# Side-chain replacements in a minibinder against a Sphingomonas thioesterase domain-containing protein

The starting design is an 84-residue minibinder modelled against a thioesterase domain-containing protein from Sphingomonas. Its first strand pairs with a target strand, and its first helix lies across neighbouring helices and loops.

Target sequence: MAIWTRPIDLAQLNTLGEGVLPGLLEIEFTDHGDDWLRARMPVGRKVHQPFGRLHGGASVVLAETVASVAGAMAVPDGKVTVGLDINANHVRAARDGYVHATAKAEQLGRTTQVWTIRIEDDAGKLICLSRMTAAVIDAAAG

Starting design: GFDFFDFYAFYAAFDEAGFFDFDDDEPYTINVKYWPDGNILYADVEINGTKYKATVTKESEDEVTVTIEDIYGNEYVFYFRRER

Computed backbone of the complex, before any changes:
Amino acid sequence: MAIWTRPIDLAQLNTLGEGVLPGLLEIEFTDHGDDWLRARMPVGRKVHQPFGRLHGGASVVLAETVASVAGAMAVPDGKVTVGLDINANHVRAARDGYVHATAKAEQLGRTTQVWTIRIEDDAGKLICLSRMTAAVIDAAAG
Amino acid sequence: GFDFFDFYAFYAAFDEAGFFDFDDDEPYTINVKYWPDGNILYADVEINGTKYKATVTKESEDEVTVTIEDIYGNEYVFYFRRER
């Protein structure tokens, strides 16, 4: 069964980044399944002024972004997620085209979430493998 | 709270400092543990076994300061500003 506590609307997800820099990295949510969320990001071109190109750092940003959005869509009402840690193994550079990040739920507990994120190039080659842990806490602290 | 811009600035600072300066085919591993406290996000970072301490200070909605400290006590400071 699907893990989502809120409907997945890709167009709406792609507007969640207003006020943040999804346009700087051009991250676009593209697909989803019962326990996974996918986004893509272009690579191999200068997309912002401060850095030129972010090979390793961009991979971790993408992984954390997709997993964090997925986590927020999978929590019960009245709960939010707070990231605790992320690990990433960057194993291959992407050259041109897109990388595609798939965040898949590994464990959705009462107090924690564990996600794996596989980032692949257009040919399906593994670029980066990541794991993110988030805490599930009450939203009332507002 | 901390949003995509804050996390982008965090990883961008490590890249600008040269701590992600790997050849295209060279694999690397990163581990990050972080915790917020008010307007400061604290992080322990390990990149290929090299340890760093970092903070992300949210000065305003549009301004973030990232400080990185290596194990020798050298400090690297980066300023990021969101333009709208």

Binder Tyr28, Ile30, Val32 and Tyr34 form backbone hydrogen bonds with target His90, Ala88, Ile86 and Leu84, respectively. Binder Phe4, Phe7 and Tyr11 face the target helix bearing Val60, Val61, Glu64 and Thr65.

All structures and binding outcomes here are computed predictions, with no measurements behind them. Each variant is made from, and compared with, the working design, meaning the best so far. Residues belong to the binder unless assigned to the target.

## p.Ala13Gln and p.Asn31Leu

Helix residue Ala13 has no steady target contact, while strand residue Asn31 hydrogen-bonds to target Asn87. With both replaced, binding is expected to weaken, and the starting design stays. Gln13 makes no lasting contact, and Leu31 touches target Asn87 without the hydrogen bond, a plausible source of the loss.

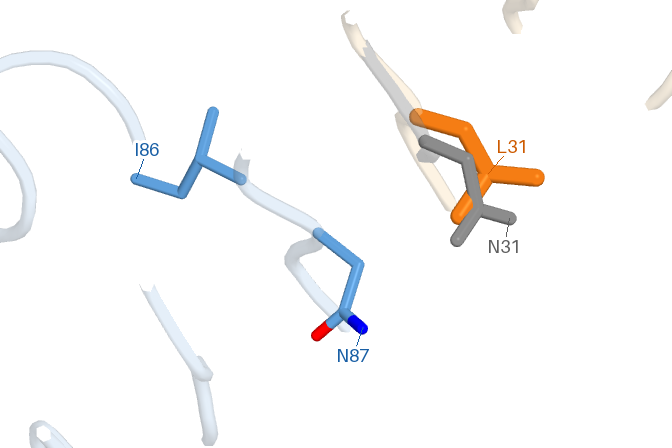
p.Asn31Leu beside target Ile86 and Asn87, with the old side chain gray, the new one orange and target residues blue. Here and below, any dashes link polar atoms that lie close in one sampled model; only those that persist from model to model count as bonds in the text.

## p.Ala12Leu and p.Ile30Tyr

Ala12 rests against target Phe51, and Ile30 against target Ala88. The predicted effect is roughly neutral, and neither replacement is kept. Leu12 spreads along the target loop from Phe51 to Leu54, and Tyr30 reaches target Val60. Hydrogen bonds lost along the binder strand may offset these gains.

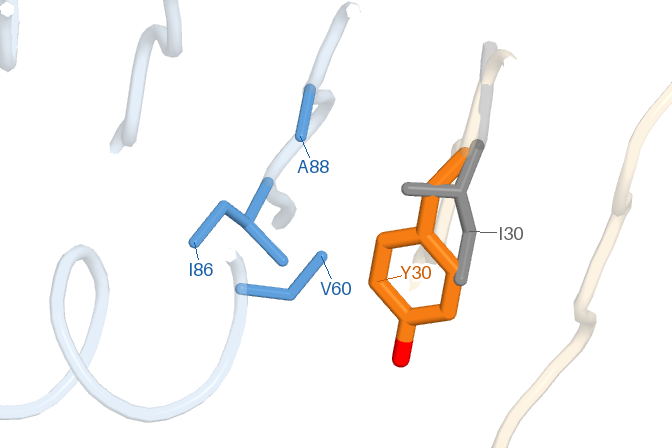
p.Ile30Tyr with target Val60, Ile86 and Ala88.

## p.Asp3Ser and p.Tyr11Met

Loop residue Asp3 lacks steady contact. Tyr11 lies against target Val60 and Val61 and hydrogen-bonds to target Glu64. This variant shows better predicted binding and becomes the working design.

Ser3 remains unengaged. Met11 gives up the hydrogen bond, retains both valines and adds target Leu54, while Phe7 now reaches the valines too. Flexible methionine probably leaves room for that neighbouring ring, although the replacements are not tested separately.

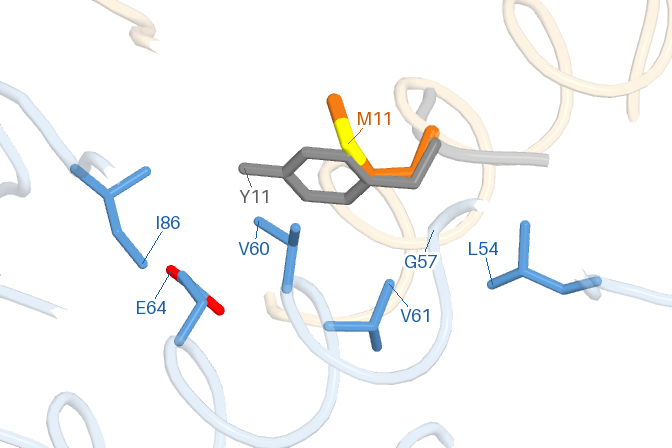
p.Tyr11Met with target Leu54, Val60, Val61 and Glu64.

## p.Phe7Lys and p.Pro36Leu

Phe7 now contacts target Val60, Val61, Glu64 and Ile86, and strand residue Pro36 meets target Val82. Predicted affinity falls sharply, and the variant is dropped. Lys7 forms a salt bridge with target Glu64 but leaves the hydrophobic residues, and Leu36 has no steady partner. The charge pair apparently cannot repay the lost packing.

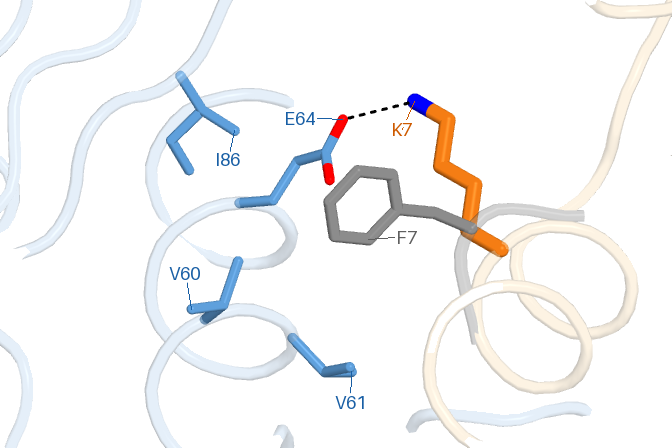
p.Phe7Lys with target Val60, Val61, Glu64 and Ile86.

## p.Lys33Arg and p.Arg82Met

Strand residue Lys33 grazes target Leu84 and Asp85, and loop residue Arg82 touches target Phe51. In short, little change in binding is predicted, and the working design stands. Arg33 stays peripheral, while Met82 moves to target Val20, seemingly an even exchange.

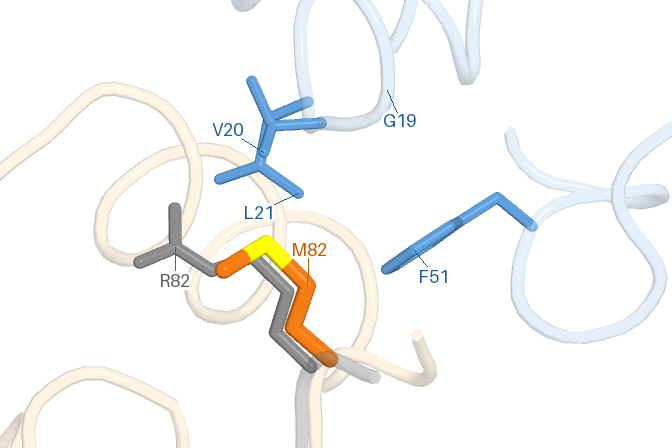
p.Arg82Met with target Val20 and Phe51.

## p.Phe5Leu and p.Phe7Ser

In the helix, Phe5 touches target Phe51 and Phe7 covers the target valines. When both are replaced, modelled binding weakens, so neither replacement is retained. Leu5 loses steady contact, and Ser7 offers only a hydrogen bond to target Glu64. Reduced nonpolar burial at either site could be responsible.

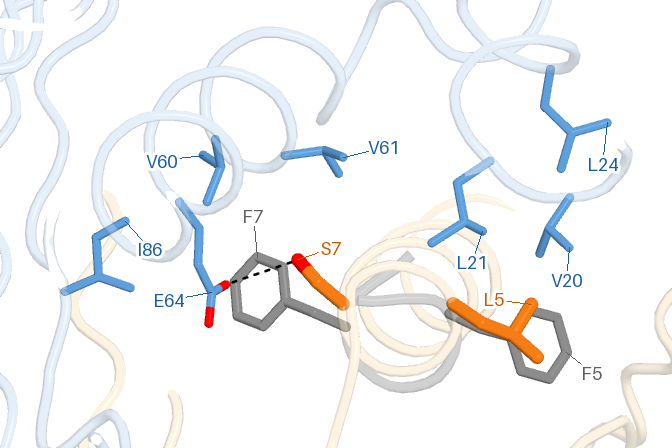
p.Phe7Ser and p.Phe5Leu with target Leu21, Val60, Val61 and Glu64.

## p.Phe7Leu and p.Glu26Lys

Phe7 spans the target valines and target Ile86, whereas loop residue Glu26 only brushes target His90. The effect on predicted binding is a large reduction, and the pair is discarded. Lys26 remains marginal, and Leu7 contacts only target Glu64. Hydrophobicity without the ring's reach seems insufficient, though the charge reversal may also matter.

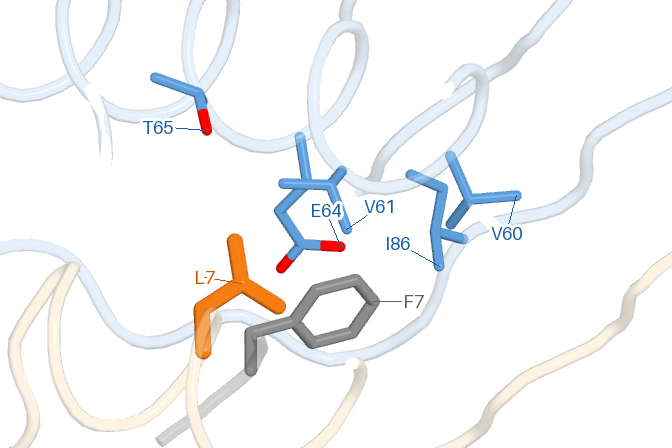
p.Phe7Leu with target Val60, Val61, Glu64 and Ile86.

## p.Phe4Met and p.Phe7Gln

Phe4 lies against target Leu21, Thr65 and Val69, a helical turn from Phe7 on the valines. This variant shows poorer computed binding and is set aside. Met4 touches target Pro22 and Thr65, and Gln7 only target Glu64, suggesting a cost from thinner hydrophobic coverage.

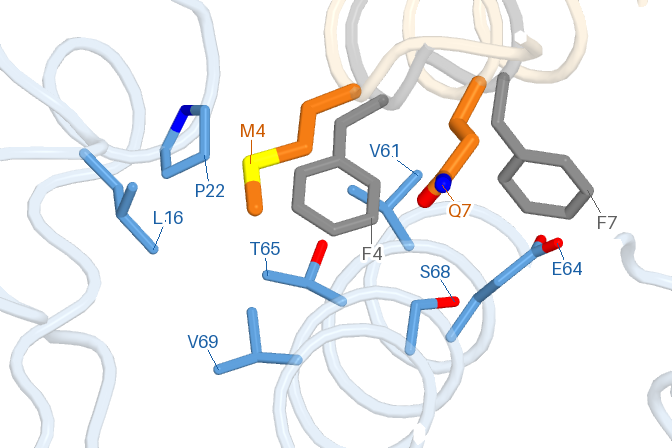
p.Phe4Met and p.Phe7Gln with target Pro22, Glu64, Thr65 and Val69.

## p.Asp15His and p.Tyr34Thr

Helix residue Asp15 hydrogen-bonds to the backbone of target His55, and Tyr34 lies along target Gly83 to Asp85. Predicted affinity goes down, leaving the working design unchanged. His15 touches target His55 without that bond. Thr34 keeps the strand pairing and bonds to the target Gly83 backbone, but loses the ring's packing. Either loss could contribute.

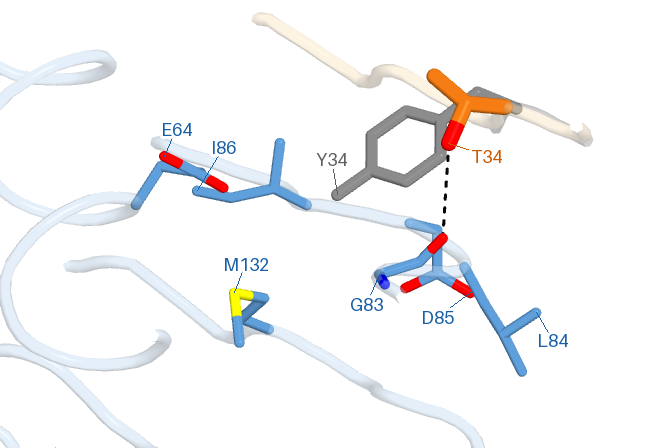
p.Tyr34Thr with target Gly83, Leu84 and Asp85.

## p.Glu16Asp and p.Tyr28Trp

Helix residue Glu16 skims target Phe51. Tyr28 rests on target His90 and hydrogen-bonds to the target Gly56 backbone. In brief, better binding is predicted, and both replacements enter the working design.

Asp16 only grazes target Arg53. Trp28 preserves the strand pairing and lies against target Gly56 and His90, while Asp15 now supplies a hydrogen bond to that glycine's backbone. The broader indole may fill this site better, though a contribution from Asp16 cannot be excluded.

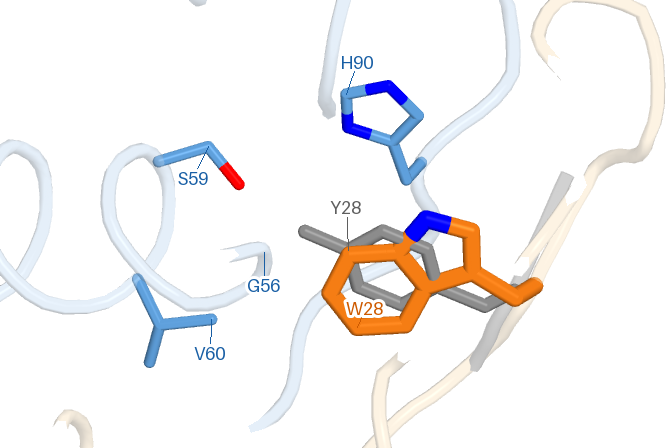
p.Tyr28Trp with target Gly56 and His90.

## p.Met11Phe and p.Trp28Tyr

Met11 sits on target Val60 and Val61, and Trp28 on target Gly56 and His90. With these replacements, binding is expected to weaken greatly, and neither is adopted. Phe11 keeps the valines but Phe7 loses them, suggesting that the rings compete for space. Tyr28 regains its bond to target Gly56 as Asp15 loses its own.

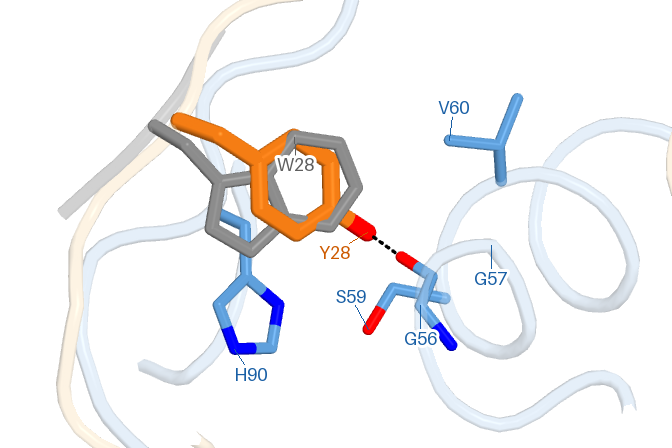
p.Trp28Tyr with target Gly56 and His90.

## p.Phe7Val and p.Lys33Tyr

Phe7 contacts target Val60, Val61 and Glu64, while Lys33 scarcely reaches the target strand. The computed effect is a large reduction in binding, so the working design holds. Tyr33 settles against target Asp85, but Val7 retains only target Glu64. Valine is probably too short here, and its branching also suits helices poorly.

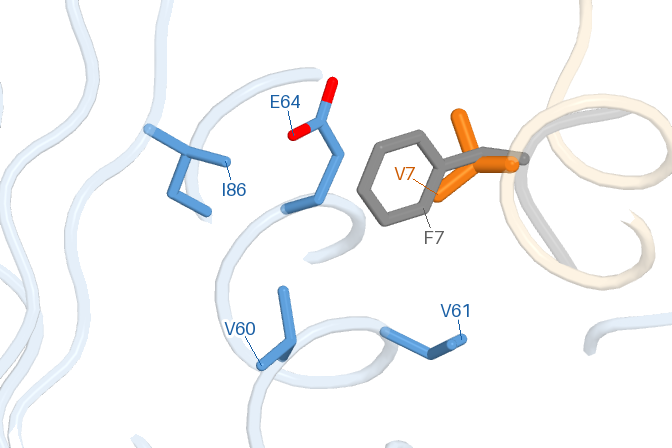
p.Phe7Val with target Val60, Val61 and Glu64.

## p.Phe7Tyr and p.Asn31Asp

Phe7 occupies the same helical patch, and Asn31 now lightly touches target Ile86 and Asn87. The variant shows poorer predicted binding and is not kept. Tyr7 preserves the ring's contacts, and Asp31 hydrogen-bonds to target Asn87, so these contacts do not explain the decline. Burying a hydroxyl or a charge may carry a cost.

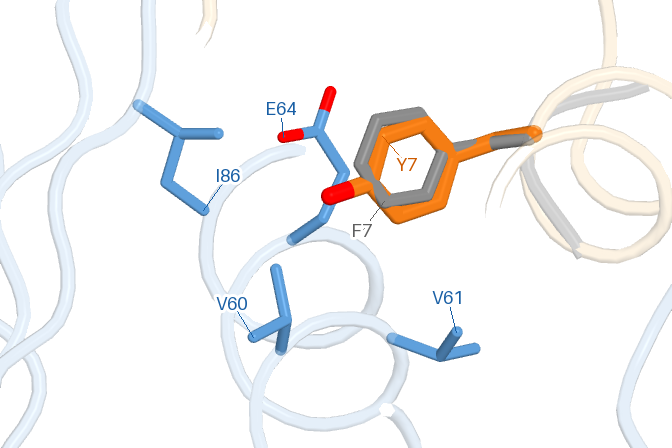
p.Phe7Tyr with target Val60, Val61 and Glu64.

## p.Met11Trp and p.Val32Met

Met11 shares the target valines with Phe7, and Val32 pairs with target Ile86. Modelled affinity drops steeply, and the variant is discarded. Met32 maintains the strand contacts. Trp11 holds the valines and hydrogen-bonds to target Glu64, but Phe7 again loses the valines, consistent with crowding by a ring at position 11.

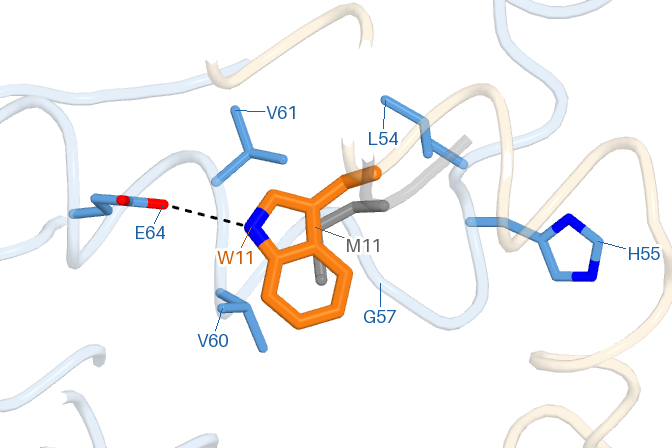
p.Met11Trp with target Val60, Val61 and Glu64.

## p.Tyr8Leu and p.Trp28Phe

Helix residue Tyr8 contacts target Leu24, Leu25 and Phe51, and Trp28 meets target Gly56 and His90. Put simply, the prediction is worse binding, and the working design remains. Both new residues keep those partners, and Leu8 adds target Val61. The contacts offer no clear explanation, although smaller side chains may bury less surface.

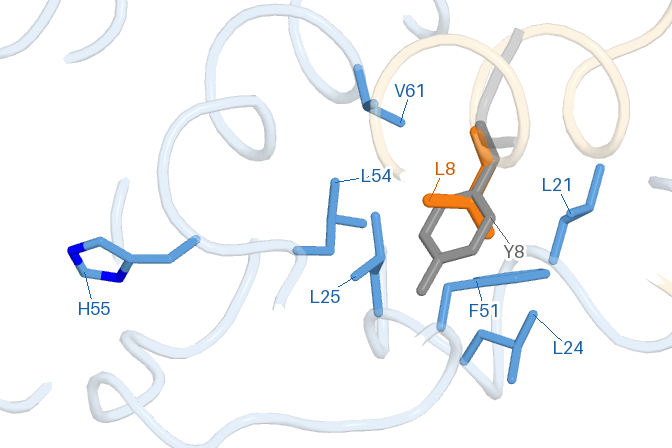
p.Tyr8Leu with target Leu24, Leu25, Phe51 and Val61.

## p.Phe4Met and p.Trp28His

Phe4 now touches target Leu21, Val61 and Thr65, while Trp28 adjoins target Gly56 and His90. When both are replaced, predicted binding weakens greatly, and neither replacement is carried forward. The binder shifts, and Met4 loses target Val61. His28 adds contact with target His55 and a bond to the target Gly56 backbone, but Asp15 loses its hold on both, which may contribute to the decline.

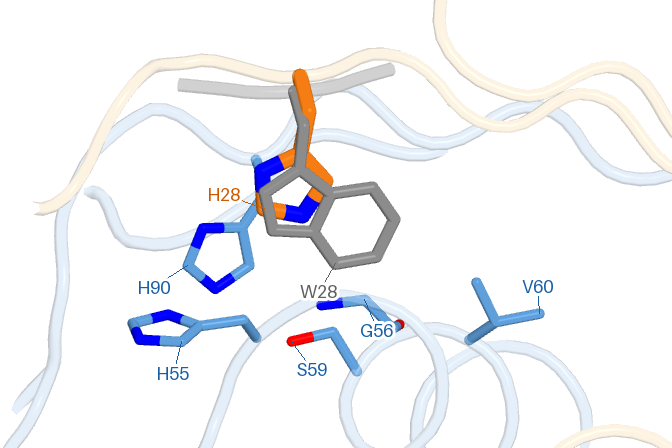
p.Trp28His with target His55, Gly56 and His90.

## The design with p.Asp3Ser, p.Tyr11Met, p.Glu16Asp and p.Tyr28Trp

The best design overall carries these four replacements. Its interface is modelled with confidence, and its predicted binding is far better than that of the starting design.

Final design: GFSFFDFYAFMAAFDDAGFFDFDDDEPWTINVKYWPDGNILYADVEINGTKYKATVTKESEDEVTVTIEDIYGNEYVFYFRRER

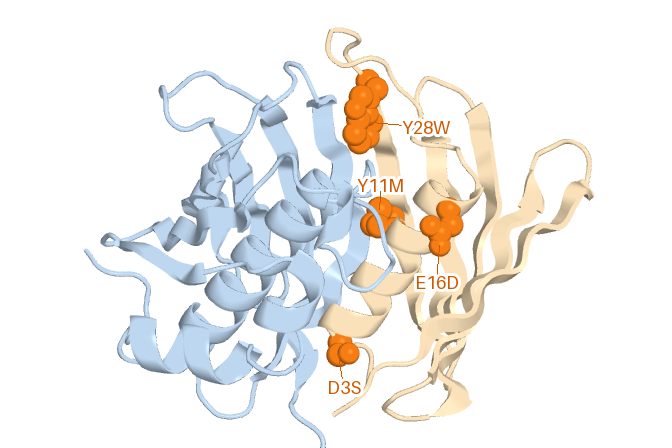
The final complex, with the target pale blue, the binder pale orange and side chains that differ from the start as orange spheres.

The predictions favor a binder that pairs positions 28, 30, 32 and 34 with the target strand and covers target Val60 and Val61 with a hydrophobic helix face. Because replacements come in pairs, individual preferences are inferred. The clearest are phenylalanine at 7, flexible methionine beside it at 11, and tryptophan at 28 against target Gly56 and His90. More tentative support goes to aromatic residues at 4, 8 and 34, and to aspartate at 15 bonding to the target loop backbone.

The predictions argue against rings at 11, smaller rings at 28, and aliphatic or polar substitutes at 7, including tyrosine. In particular, they disfavor giving up packing on the target valines for a hydrogen bond or salt bridge with target Glu64.